Designing a minibinder against sporulation protein YabP

The target is sporulation protein YabP from a Clostridiales bacterium, possibly a single domain of it: MEKIIKEDNQNKNTIESILLNNRKYLKLEGIVEVISTSDTTIYLRLKDTSLCITGEKINIVKLDINSGILEAEGKFSLIKFGKSGNFFKRLFK

The starting design is a helical minibinder of 88 residues: SAGTINILAIYARQIEPGGSELEEVRELLREAIRRLDDRREARRLRREIERARSLREIKRELRRYIRRAVEAGAVPETSNVRRALALN

Predicted complex (target, then binder):
């Protein structure tokens, strides 16, 4: 019965959220796709834009694309919204 | 790309070997495998994922693939890679 979580808010994936605790813990909701990750970056898409997160020693501890949730720990320094493809011209092959 | 391989390492660690959602995990992995640059290694991994009869086997094949990728220099030993391979 604990699975009867109602799911009212997460249905349809209409809510985006970013939680950053002490610049060391990150929780994202509403992600559509994770493009690429490393120890220093997380590149991903939200519904209407992209998101680039940078830091050090990034460890993604949870990734559930079906529910749109990502949790990570590390030392985060930058959260940037916006179209990333254009300023990364090297993405064109 | 190294970033896609790092995503596979995240999945490898999350897979519970005794779990029951084999086909759901296969579908998730198929999507990630399509994005790998080395198509020969991608086809090899894809074949192993399709042949696996359990999540334990899938997790084992993912870890083998990631280890080979590190040895070949296709991905650095990120925090997620190290945890997936239990190198620490």
């Amino acid at each position: 019965m604990e699975k009867i979580i109602k799911e009212d808010n997460q249905n349809k994936n209409t809510i985006e959220s970013i939680l950053l605790n002490n610049r060391k813990y990150l929780k994202l909701e509403g992600i559509v796709e994770v493009i690429s990750t490393s120890d220093t970056t997380i590149y991903l898409r939200l519904k209407d834009t992209s998101l680039c997160i940078t830091g050090e020693k990034i460890n993604i501890v949870k990734l559930d694309i079906n529910s749109g949730i990502l949790e990570a720990e590390g030392k985060f320094s930058l959260i940037k919204f916006g179209k990333s493809g254009n300023f990364f011209k090297r993405l064109f092959k | 790309s190294a970033g896609t391989i790092n995503i596979l390492a995240i999945y490898a660690r999350q897979i519970e070997p005794g779990g029951s959602e084999l086909e759901e995990v296969r579908e998730l992995l198929r999507e990630a495998i399509r994005r790998l640059d080395d198509r020969r290694e991608a086809r090899r991994l894809r074949r192993e994922i399709e042949r696996a009869r359990s999540l334990r086997e899938i997790k084992r094949e993912l870890r083998r693939y990631i280890r080979r990728a590190v040895e070949a220099g296709a991905v650095p030993e990120t925090s997620n890679v190290r945890r997936a391979l239990a190198l620490n």

The site lies mostly on the target's strands, in two stretches running from Glu33 to Asp39 and from Lys57 to Ile65. It offers hydrophobic side chains (Val34, Ile60, Leu63), polar ones (Thr37, Asp39, Asn59) and backbone groups available for hydrogen bonding. Every structure and every effect on binding described here is computed rather than measured.

From the binder's first helix, Asn6 hydrogen-bonds to target Thr37, while Ile7, Ile10 and Tyr11 cover the hydrophobic residues and Gln14 bonds to the backbone of target Leu63. Binder Arg35, on the second helix, reaches the backbone of target Ile35. Further along the binder, Thr78 in a loop and Ser79, Asn80 and Arg83 on the fifth helix meet target Asp39, Asn59 and Ile60. Each candidate is made from, and compared with, the best design so far, called the incumbent.

1. The change is Q14F, and the predicted verdict is strongly destabilizing for binding. Binder Gln14 rests against target Lys62 and Leu63 and hydrogen-bonds to the Leu63 backbone. With phenylalanine there, the binder cannot be placed reliably on the target. An aromatic ring cannot replace the amide's hydrogen bond, which may explain the loss, although its bulk could also matter. The starting design remains the incumbent.

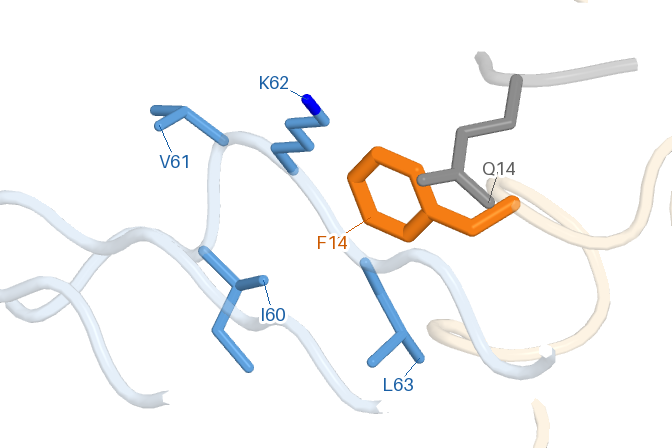
Q14F beside target Ile60, Val61, Lys62 and Leu63, with the old side chain in gray, the new one in orange and target residues in blue. Dashes in these pictures mark polar contacts in a single prediction; the text follows the consensus of the predictions, so the two can differ.

2. Per the model, binding after E77P moves upward relative to the incumbent. Binder Glu77 sits in a loop and only grazes target Asp39, and proline makes no lasting target contact, so no new contact explains the gain. Proline may stiffen the loop leading into the fifth helix, or removing a negative charge near Asp39 may ease repulsion. E77P is carried forward.

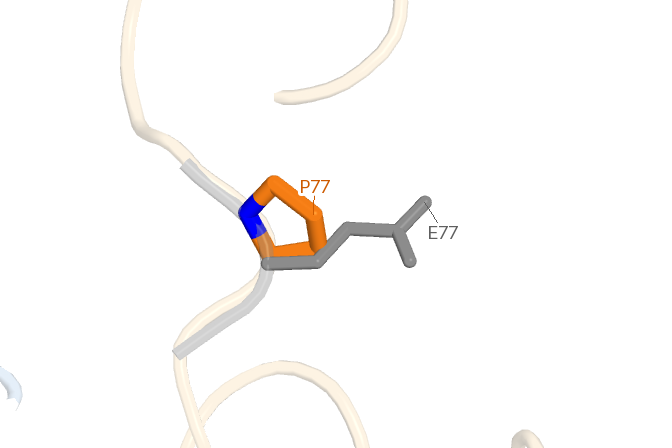
E77P in a binder loop, with no target residue near enough to be drawn.

3. G3S is worth a look, because it is predicted to impair binding. Gly3, on the binder's first helix, lies at the edge of contact with target Ser36 and Thr37. Serine settles against Ser36 and bonds to the Thr37 backbone, but binder Asn6 loses its hydrogen bond to Thr37. The new interaction seems to come at the expense of a more useful one, and Gly3 stays.

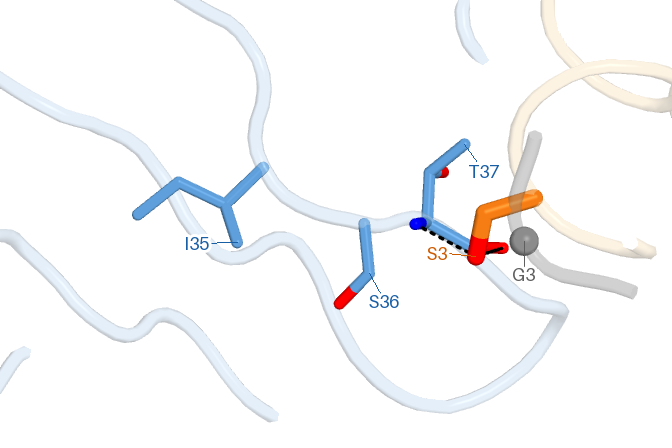
G3S beside target Ile35, Ser36 and Thr37.

4. For T78N, the computed verdict is strongly destabilizing for binding. The binder's loop residue Thr78 leans on target Asp39, whereas the asparagine candidate yields no dependable bound structure. Both side chains are small and polar, so threonine's branched shape may be what supports this contact or the local backbone. The change is dropped.

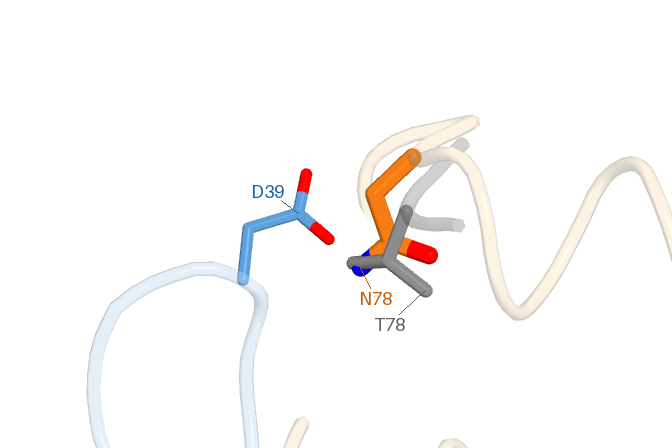
T78N laid onto the incumbent's pose, next to target Asp39.

5. After S79Q, modelled binding rises above the incumbent's. On the binder's fifth helix, Ser79 bonds through its backbone to target Asp39 and touches Asn59. Glutamine keeps both interactions and also reaches target Lys57 and Ile58. The longer side chain probably helps by covering more of the site while leaving the backbone bond undisturbed. S79Q joins E77P in the incumbent.

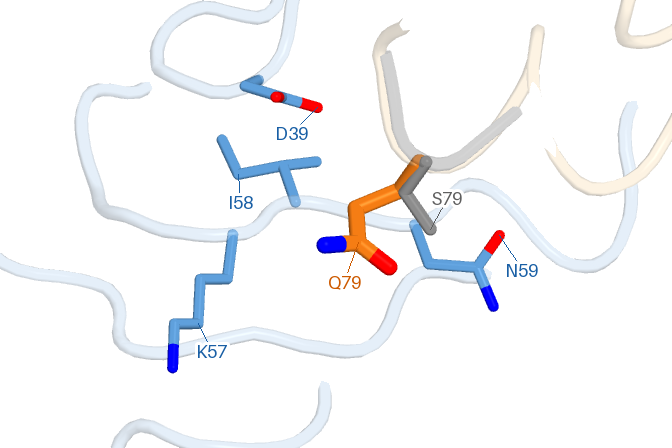
S79Q among target Asp39, Lys57, Ile58 and Asn59.

6. Q14R+R35Q deserves a look, because it greatly impairs predicted binding. In the incumbent, binder Gln14 bonds to the target's Leu63 backbone, and binder Arg35 now forms a salt bridge with target Glu33. The candidate's placement is too uncertain to read new contacts from. Arginine at position 14 would bring positive charge near target Lys62, and glutamine at 35 would give up the salt bridge. Either could be responsible, and neither is kept.

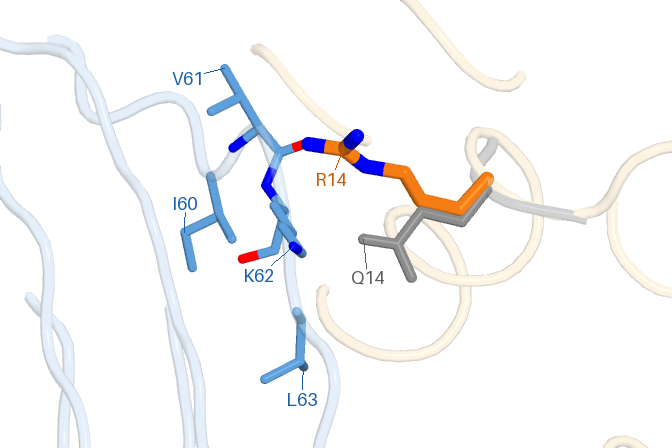
Q14R laid onto the incumbent's pose, with target Ile60, Val61, Lys62 and Leu63.

7. The changes are E16Q+A32L, and the predicted verdict is stabilizing for binding. Position 16 lies in a binder loop and position 32 on the second helix. Neither holds a steady contact with the target before or after, so the contacts leave the gain unexplained. Removing a charge or improving the binder's own packing might help indirectly, but the two changes cannot be credited separately. Both are carried forward.

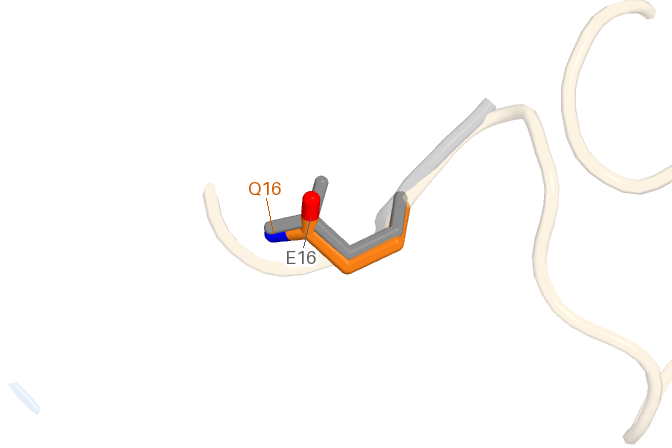
E16Q in a binder loop, with no target residue within drawing distance.

8. Per the model, binding after N6T+R35K moves sharply downward. In the incumbent, binder Asn6 bonds to both the side chain and backbone of target Thr37, while binder Arg35 pairs with target Glu33 and bonds to the backbone of Val34 and Ile35. No trustworthy complex emerges for the candidate. Threonine has less reach than asparagine, and lysine keeps arginine's charge but lacks its broad array of hydrogen-bond donors. Both look conservative, yet either might break a precise geometry, and the incumbent stands.

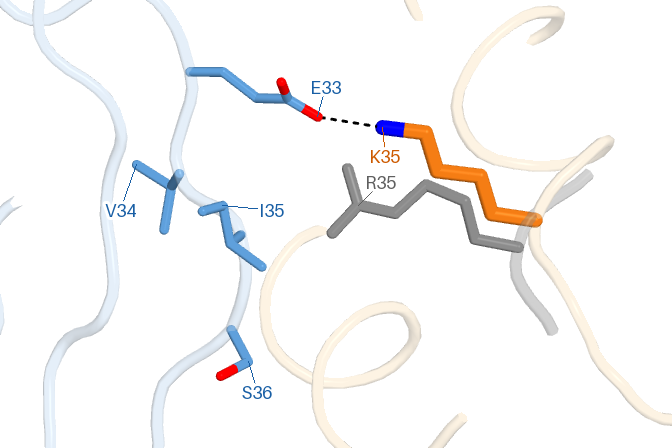
R35K beside target Glu33, Val34, Ile35 and Ser36.

9. Q14W merits attention, because it is expected to weaken binding severely. Replacing binder Gln14, which lies along target Lys62 and Leu63, again leaves the bound arrangement unresolved. Tryptophan can donate a hydrogen bond, but from a large, rigid ring that presumably cannot meet the Leu63 backbone as glutamine's flexible amide does. Gln14 is retained.

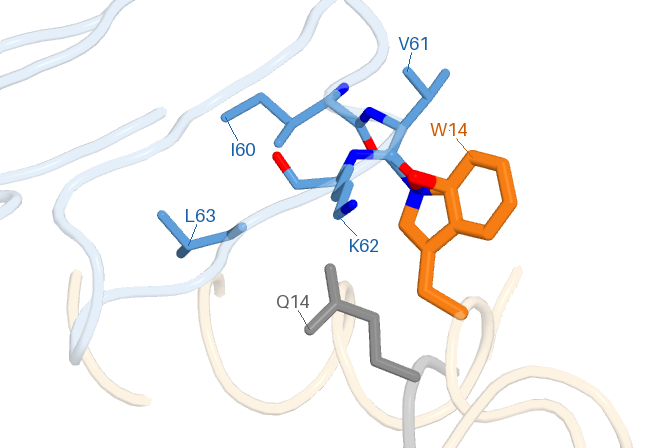
Q14W beside target Ile60, Val61, Lys62 and Leu63.

10. For Q14L+N80S, the modelled verdict is strongly destabilizing for binding. The pair removes the Gln14 amide from the binder's first helix and the Asn80 amide from its fifth, where it bonds to target Asn59 and the Ile60 backbone. The candidate finds no reliable seat on the target. Leucine's side chain cannot hydrogen-bond to target Leu63, and serine may be too short to stand in for asparagine. Their shares of the loss are unknown, and both are discarded.

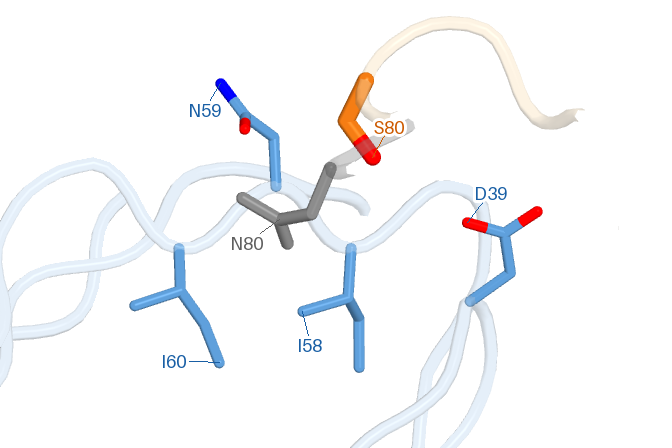
N80S laid onto the incumbent's pose, with target Asp39, Ile58, Asn59 and Ile60.

11. After Y11R, computed binding falls below the incumbent's. Tyr11, on the binder's first helix, lies against target Leu63. Arginine still touches that residue and adds a hydrogen bond to its backbone. The likely lesson is that an aromatic ring covers a leucine better than a flexible, charged chain does, and the added bond does not repay the difference. Tyr11 stays.

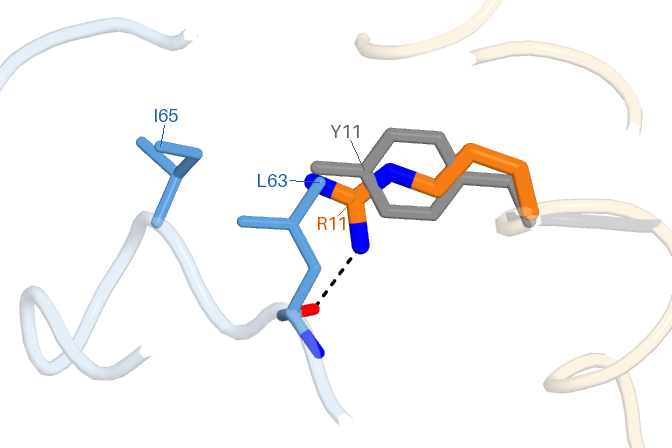
Y11R beside target Leu63 and Ile65.

12. T78N+N80Y is worth a look, because it is predicted to impair binding greatly. Binder position 78 loses its contact with target Asp39. Binder Tyr80 bonds to the backbone of target Ile58 and Ile60, but only rests against Asn59, where asparagine makes a hydrogen bond. Elsewhere, binder Ile7 gains contact with target Ser36, binder Asn6 loses a bond to Thr37, and binder Gln79 loses both its bond to Asp39 and its contact with Lys57. This spread suggests a shifted interface. Since T78N is very damaging alone, tyrosine's own effect is unclear, and neither change is kept.

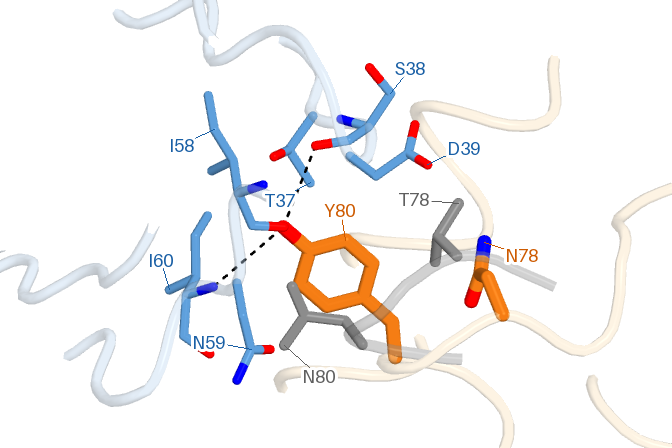
T78N+N80Y with target Thr37, Ser38, Asp39, Ile58, Asn59 and Ile60.

13. The changes are N6H+Q79D, and the predicted verdict is strongly destabilizing for binding. Binder His6 still hydrogen-bonds to target Thr37 and also touches Ser38, but lacks asparagine's bond to the Thr37 backbone. Binder Asp79 only brushes target Asn59, giving up the contacts with Asp39, Lys57 and Ile58. Binder Arg83 also leaves Asn59, while binder Ile7 picks up target Ser36. Repulsion between Asp79 and target Asp39 is plausible, but this pair does not isolate it. The incumbent is unchanged.

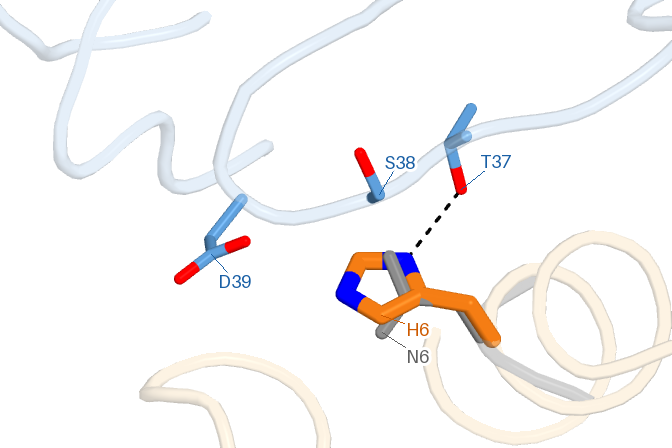
N6H, from the paired candidate, beside target Thr37, Ser38 and Asp39.

14. Per the model, binding after N6H alone moves far downward. Where binder Asn6 holds target Thr37 by side chain and backbone, histidine gives no complex certain enough to interpret. N6H is therefore enough to cause a large loss without Q79D, perhaps because its ring cannot reproduce the amide's hydrogen-bonding geometry. Asn6 stays.

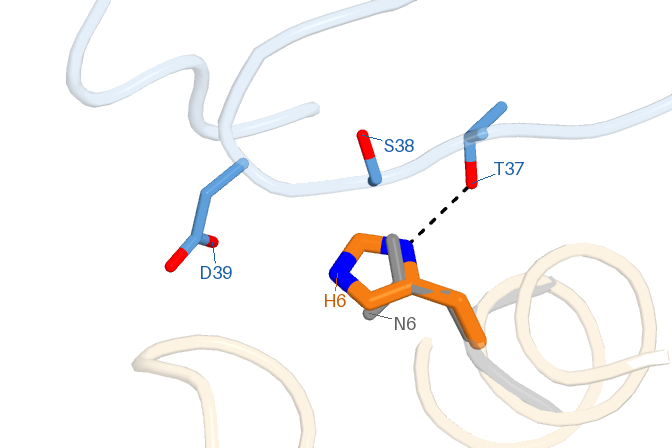
N6H as a single change, beside target Thr37, Ser38 and Asp39.

15. Q14V deserves a look, because it severely weakens modelled binding. Binder Gln14's contacts with target Lys62 and Leu63 give way to a poorly defined complex. Valine is short, nonpolar and less comfortable in a helix. Because a small replacement fails as the aromatic ones do, excess bulk cannot be the whole explanation, and loss of the well-placed amide is the likelier common cause. The change is set aside.

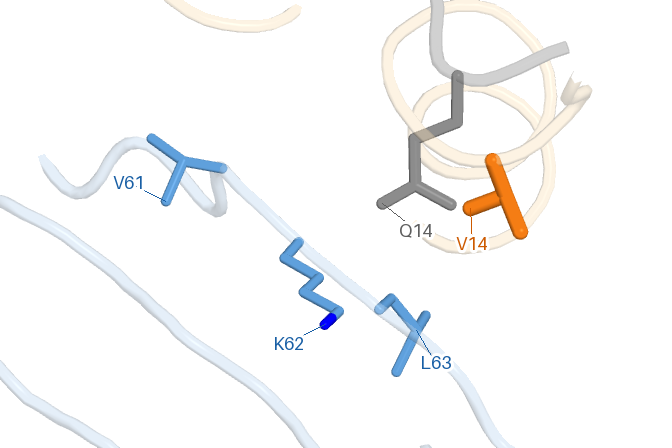
Q14V laid onto the incumbent's pose, with target Val61, Lys62 and Leu63.

16. For N6V, the computed verdict is strongly destabilizing for binding. Valine is close to asparagine in size, but its side chain cannot make the hydrogen bonds that binder Asn6 forms with target Thr37, and the candidate's position on the target is uncertain. Together with the histidine result, this suggests that position 6 needs both the polarity and the shape of asparagine. The incumbent stands.

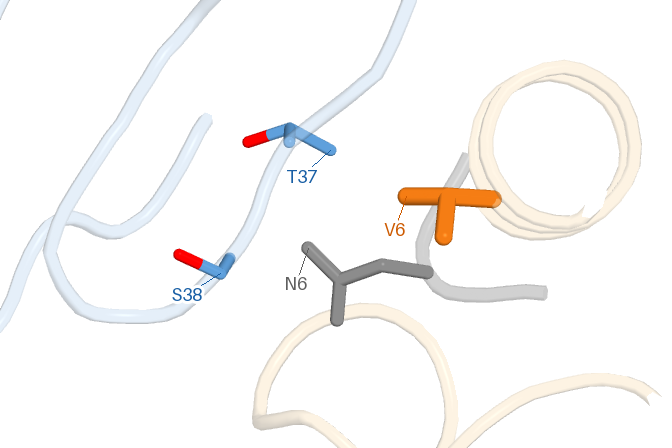
N6V beside target Thr37 and Ser38.

The best design overall is candidate 7, which carries E16Q+A32L+E77P+S79Q. Its predicted binding is far better than that of the starting design, and its interface is modelled with confidence. Its sequence is: SAGTINILAIYARQIQPGGSELEEVRELLRELIRRLDDRREARRLRREIERARSLREIKRELRRYIRRAVEAGAVPPTQNVRRALALN

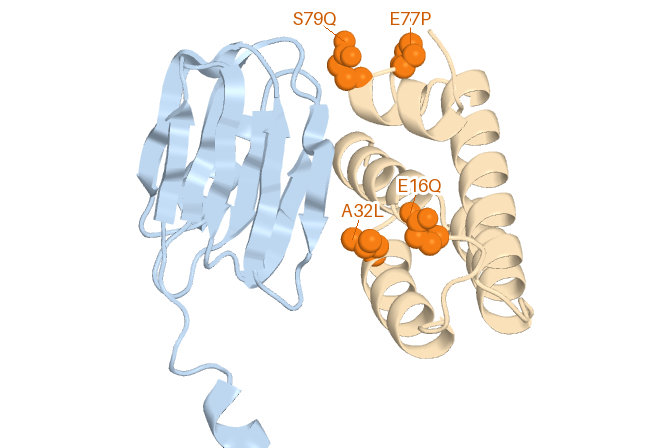
The whole final complex, with the target in pale blue, the binder in pale orange and the side chains that differ from the start as orange spheres.

The predictions favor a binder that meets this target's backbone with well-placed amides: Asn6 at target Thr37, Gln14 at target Leu63, and Asn80 at target Ile60 and the neighboring Asn59 side chain. Arginines add to that network, with binder Arg35 engaging target Glu33 and the backbone of Val34 and Ile35, and binder Arg13 bonding to the Val61 backbone in the final complex. The case is firmest for Asn6 and Gln14, since Arg35 and Asn80 are changed only in pairs and Arg13 is untested.

Around these bonds, the predictions favor hydrophobic cover from binder Ile7, Ile10 and Tyr11 over target Val34, Ile60 and Leu63, although only Tyr11 is probed. They also prefer glycine at binder position 3, and the run of Pro77, Thr78 and Gln79 near target Asp39, with the glutamine extending toward Lys57 and Ile58. They argue against rings or branched hydrophobic residues at binder positions 6 and 14, asparagine at 78, and arginine in place of Tyr11. A new hydrogen bond is no guarantee of better predicted binding here, and the gains come from changes at or beyond the edge of the site that leave its existing bonds to the target backbone in place.